# Nanobody mutations against a Lactobacillaceae thioesterase domain-containing protein

Target, a thioesterase domain-containing protein from Lactobacillaceae: MTVAKFLHLNAEILTAELVTVTLPITAQTKQPYGVVHGGINALIAEEAASLGANEALKAAGRLDEVAVGVDIQTHHLASVTQGVLEGRATPIKIGGRIQTWQVTIREMITDTETAFSTVTLTSMSRPK

Starting nanobody, numbered sequentially along its chain: EVQLVESGGGLVQAGGSLRLSCVASGITIRTRLTAWYRQPPGNERDWVATIYYDVTFYADSVKGRFTVSRDNAKNTLYLQMNSLEPEDTATYYCWDYRARIWGQGTLVTVSS

All structures and binding effects here are computed predictions, not experimental observations.

## Candidate 1: p.Tyr97Gln

The p.Tyr97Gln mutation is predicted to diminish binding relative to the starting nanobody, which serves as the template. Tyr97, in the binder's CDR3, rests against target Met108, whereas the glutamine variant cannot be placed reliably on the target. A flexible polar amide probably makes a poorer partner for methionine than an aromatic ring.

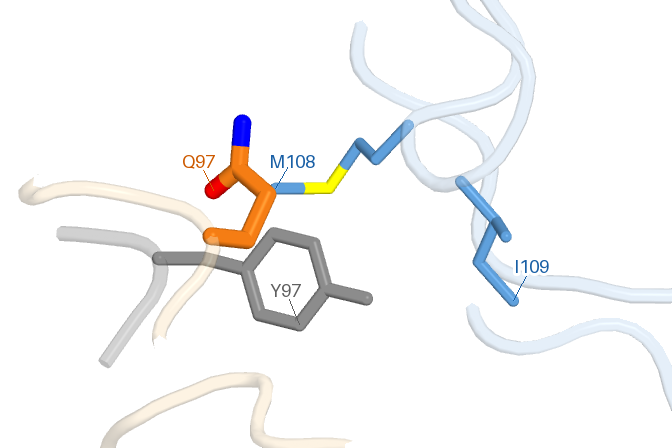
The p.Tyr97Gln site with target Met108 and Ile109; close-ups show the old side chain in gray, the new in orange and target residues in blue. The close-ups each come from a single predicted structure, whose polar contacts are dashed; the description keeps to bonds found in a majority of the models.

## Candidate 2: p.Phe57Ile

With p.Phe57Ile, predicted binding diminishes sharply. The template's Phe57, in CDR2, lies across target Pro24, Ile25, Gln82, Gly83 and Val84, and the mutant has no dependable binding geometry. Isoleucine is also hydrophobic, but its shorter, branched shape presumably cannot cover this patch as a flat ring does.

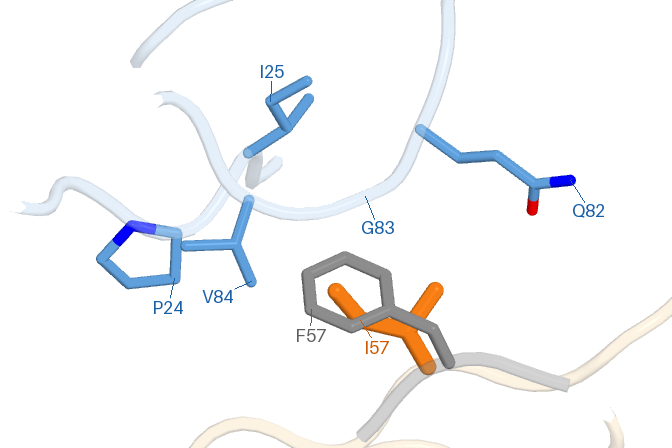
The p.Phe57Ile site with target Pro24, Ile25, Gln82, Gly83 and Val84.

## Candidate 3: p.Leu33Lys

A large loss of binding is predicted for p.Leu33Lys. Leu33 of CDR1 nestles against target Val84 and Met108; with lysine, the arrangement of the complex becomes uncertain. Burying a charge against these nonpolar side chains is likely to be costly.

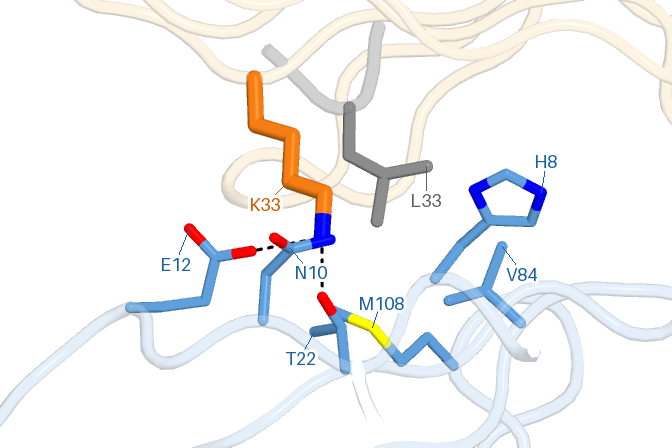
The p.Leu33Lys site with target His8, Asn10, Glu12, Thr22, Val84 and Met108.

## Candidate 4: p.Thr50Arg

The p.Thr50Arg mutation is expected to diminish binding greatly. In the template, the small CDR2 residue Thr50 sits against target Ile109. The arginine variant yields no trustworthy complex, perhaps because its long, charged side chain finds neither room nor a polar partner there.

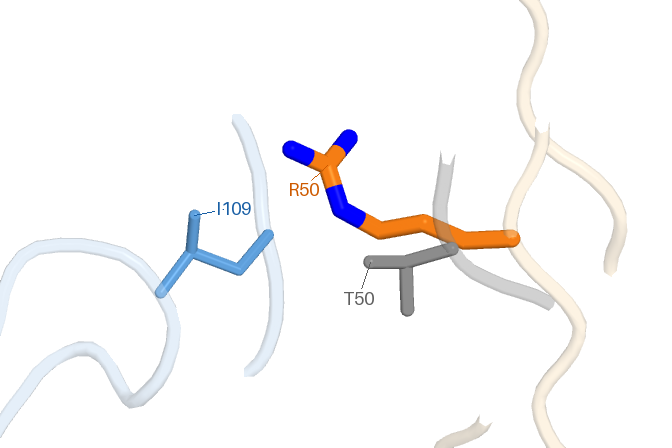
The p.Thr50Arg site with target Ile109.

## Candidate 5: p.Tyr97Met

Predicted binding falls steeply with p.Tyr97Met. Methionine offers a nonpolar replacement for the ring that meets target Met108, yet the nanobody's placement is unresolved. Taken with the glutamine result, this suggests that a flexible chain, polar or not, is a poor substitute for tyrosine.

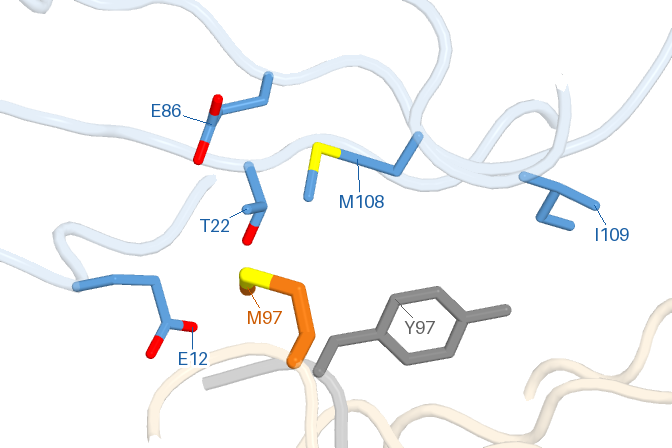
The p.Tyr97Met site with target Glu12, Thr22, Glu86, Met108 and Ile109.

## Candidate 6: p.Phe57Tyr

For p.Phe57Tyr, the prediction is diminished binding, though less severely than with isoleucine. The ring that covers target Pro24, Ile25 and Gln82 to Val84 is retained, but no reliable complex emerges. The added hydroxyl may crowd the patch or be buried without a hydrogen-bond partner.

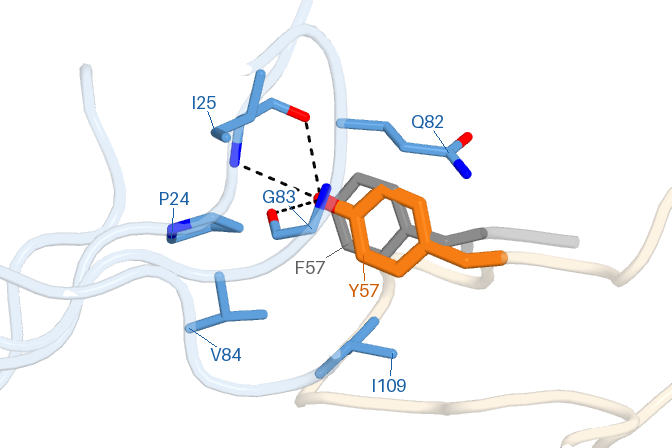
The p.Phe57Tyr site with target Pro24, Ile25, Gln82, Gly83, Val84 and Ile109.

## Candidate 7: p.Tyr97Trp

Introducing p.Tyr97Trp is predicted to diminish binding substantially, so the starting nanobody remains the template. Tyrosine's contact with target Met108 gives way to an ill-defined binding mode. Aromatic character alone seems insufficient: the position may depend on tyrosine's particular size and shape, or on its hydroxyl.

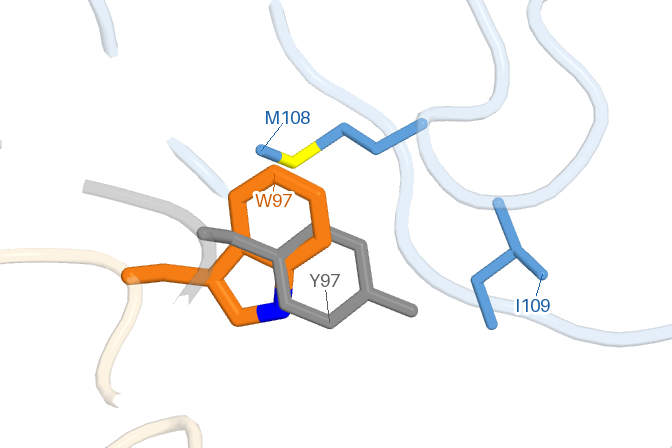
The p.Tyr97Trp site with target Met108 and Ile109.

## Candidate 8: p.Tyr53Arg

The p.Tyr53Arg mutation is predicted to boost binding, and this candidate becomes the template. Tyr53 in CDR2 only grazes target Asn10, whereas arginine settles against it. The long side chain plausibly reaches this polar surface better, and its positive charge may suit the nearby target Glu12.

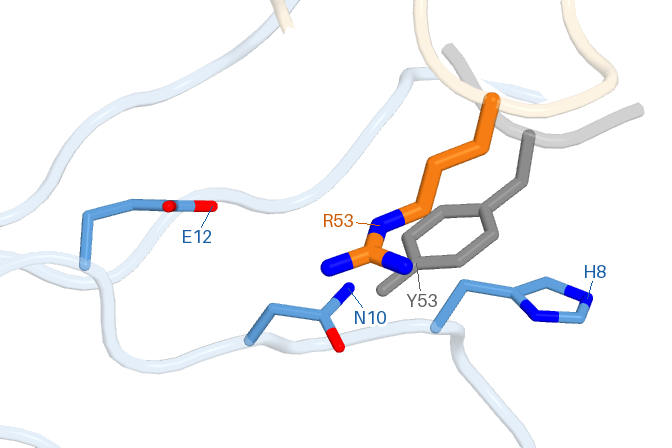
The p.Tyr53Arg site with target His8, Asn10 and Glu12.

## Candidate 9: p.Tyr52Asn

Against the new template, p.Tyr52Asn is expected to diminish binding heavily. Tyr52 of CDR2 hydrogen-bonds to target Glu12 and Thr22 while leaning on Thr22, Pro24 and Val84. The asparagine variant cannot be positioned with confidence. Its amide can form hydrogen bonds, but probably lacks the reach and nonpolar surface to do both jobs.

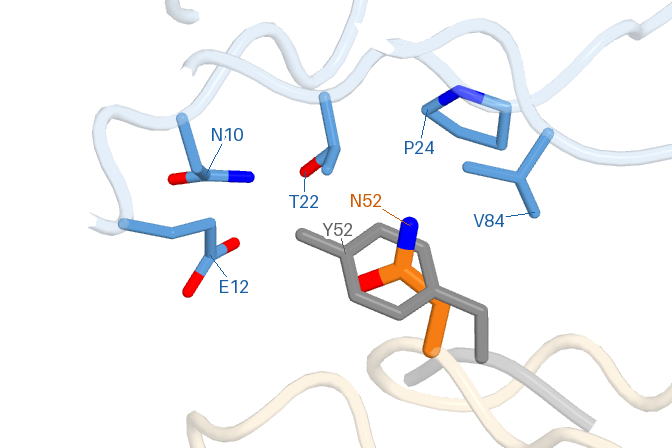
The p.Tyr52Asn site with target Asn10, Glu12, Thr22, Pro24 and Val84.

## Candidate 10: p.Arg53Glu

A steep drop in predicted binding follows p.Arg53Glu. The template's Arg53 lies against target Asn10, while glutamate leaves the complex poorly defined. Repulsion from target Glu12 is a reasonable explanation, and the template keeps its arginine.

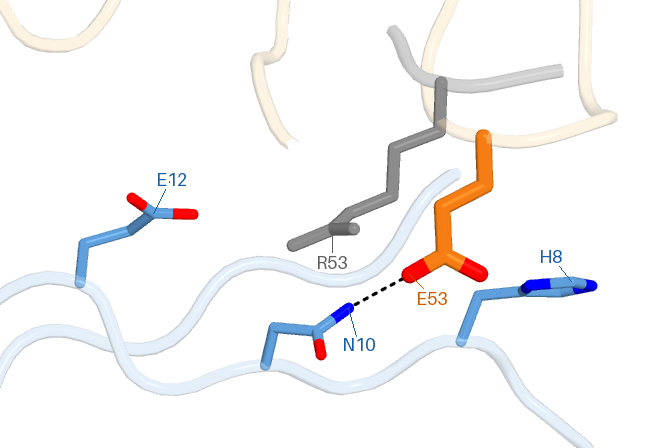
The p.Arg53Glu site with target His8, Asn10 and Glu12.

## Candidate 11: p.Val55Leu

Binding is predicted to diminish with p.Val55Leu. At this CDR2 position, valine and leucine both contact target Pro24, so the extra length gains no new partner. Meanwhile, binder Tyr52 loses its packing against target Thr22, and binder Phe57 loses target Gln82. Leucine's shape may nudge the neighbouring residues out of place.

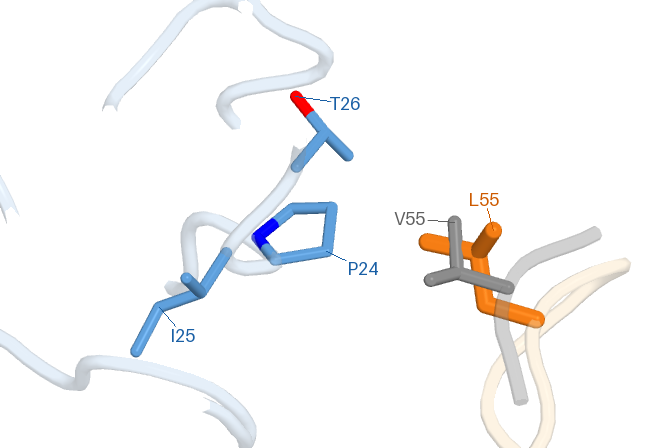
The p.Val55Leu site with target Pro24, Ile25 and Thr26.

## Candidate 12: p.Val55Phe

The p.Val55Phe mutation is predicted to boost binding strongly, and it joins Arg53 in the template. Where valine meets only target Pro24, phenylalanine also reaches His8 and Thr26. Aromatic rings sit well against proline and histidine, and given the leucine result, a broad, flat face probably matters more than added bulk alone.

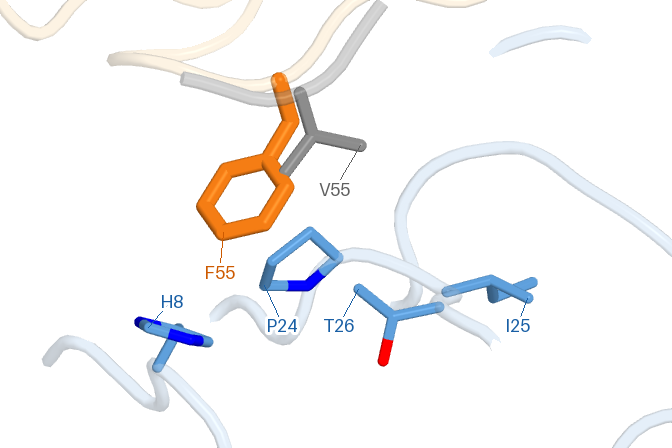
The p.Val55Phe site with target His8, Pro24, Ile25 and Thr26.

## Candidate 13: p.Arg53Ser

With p.Arg53Ser, binding is expected to diminish. In the template carrying Phe55, Arg53 both contacts target Asn10 and forms a salt bridge with Glu12. Serine makes no persistent contact with the target. Alongside the tyrosine and glutamate results, this points to a need for reach combined with positive charge.

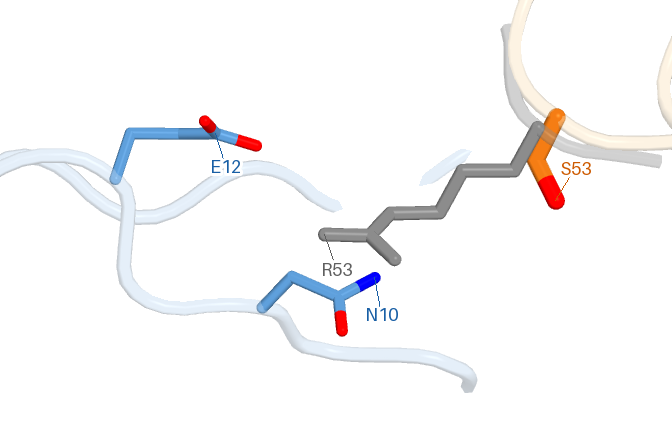
The p.Arg53Ser site with target Asn10 and Glu12.

## Candidate 14: p.Tyr52Val

The prediction for p.Tyr52Val is diminished binding. Valine gives up tyrosine's hydrogen bonds to target Glu12 and Thr22 and merely brushes Pro24 and Val84. Binder Arg53 gains hydrogen bonds to target Thr22 and the His8 backbone, while framework Trp47 loses contact with target Gln82. The rearrangement apparently does not make up for the missing ring and hydroxyl.

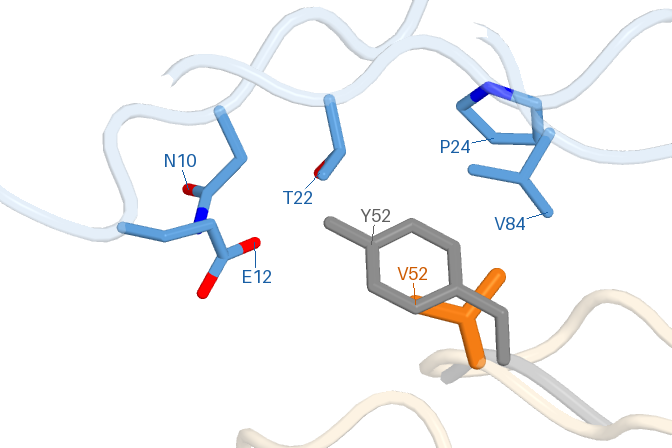
The p.Tyr52Val site with target Asn10, Glu12, Thr22, Pro24 and Val84.

## Candidate 15: p.Phe55Ser

Predicted binding diminishes with p.Phe55Ser. Phenylalanine spans target His8, Pro24 and Thr26, but serine retains only a glancing contact with Pro24. A small polar side chain presumably leaves this surface uncovered, and Phe55 stays in the template.

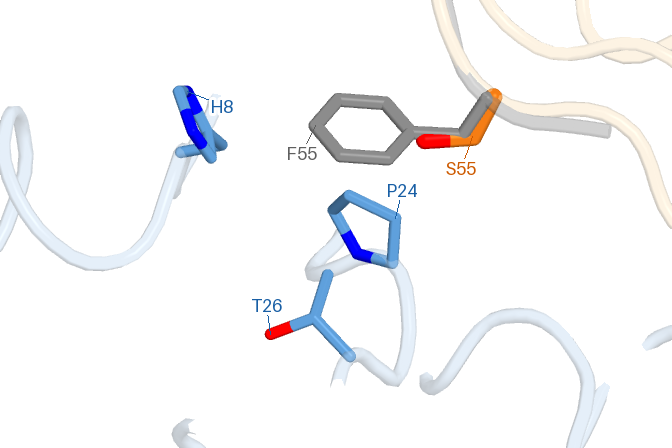
The p.Phe55Ser site with target His8, Pro24 and Thr26.

## Candidate 16: p.Arg30Glu

The p.Arg30Glu mutation is predicted to leave binding essentially unchanged and is not carried forward. Neither arginine nor glutamate at this CDR1 position makes lasting contact with the target, which likely explains why reversing the charge matters so little.

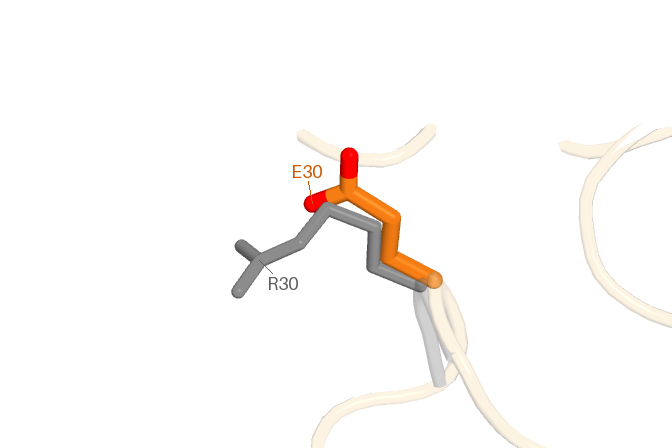
The p.Arg30Glu site, with no target residue close enough to be drawn.

## The final design: p.Tyr53Arg/p.Val55Phe

The best design overall is candidate 12, carrying p.Tyr53Arg/p.Val55Phe. It is predicted to bind far better than the starting nanobody, and its interface is modelled with confidence.

Final sequence: EVQLVESGGGLVQAGGSLRLSCVASGITIRTRLTAWYRQPPGNERDWVATIYRDFTFYADSVKGRFTVSRDNAKNTLYLQMNSLEPEDTATYYCWDYRARIWGQGTLVTVSS

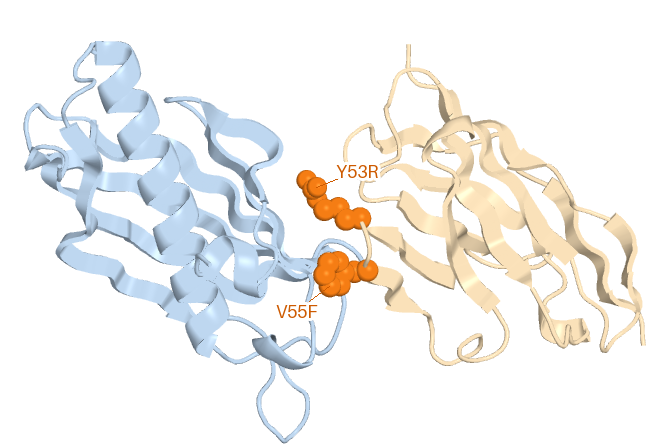
The whole final complex, with the target in pale blue, the binder in pale orange and the side chains that differ from the start as orange spheres.

## What this target wants from a binder

The predictions favor an interface led by CDR2, with aromatic rings over the target's largely nonpolar surface. Binder position 55 prefers phenylalanine, spanning target His8, Pro24 and Thr26. Position 57 also prefers phenylalanine, which in the final model covers Gln82, Gly83, Val84 and Ile109. Tyrosine suits position 52, where it combines packing with hydrogen bonds to target Glu12 and Thr22.

Around target Glu12, the predictions favor long, positive side chains: binder Arg53 forms a salt bridge there, as does the untested Arg98. Around target Met108 and Ile109, they favor uncharged residues of fitting size, namely Leu33, Thr50 and Tyr97. Binder Trp47 meets target Gln82 and Ile109, and the Tyr58 backbone hydrogen-bonds to Gln82, though neither position is varied here.

The changes to avoid, by these predictions, are long charged residues at 33 or 50, an acidic or short residue at 53, and loss of the ring at 52, 55, 57 or 97. Even aromatic substitutes, tyrosine at 57 and tryptophan at 97, diminish predicted binding, so each ring apparently needs to match its own patch of the target.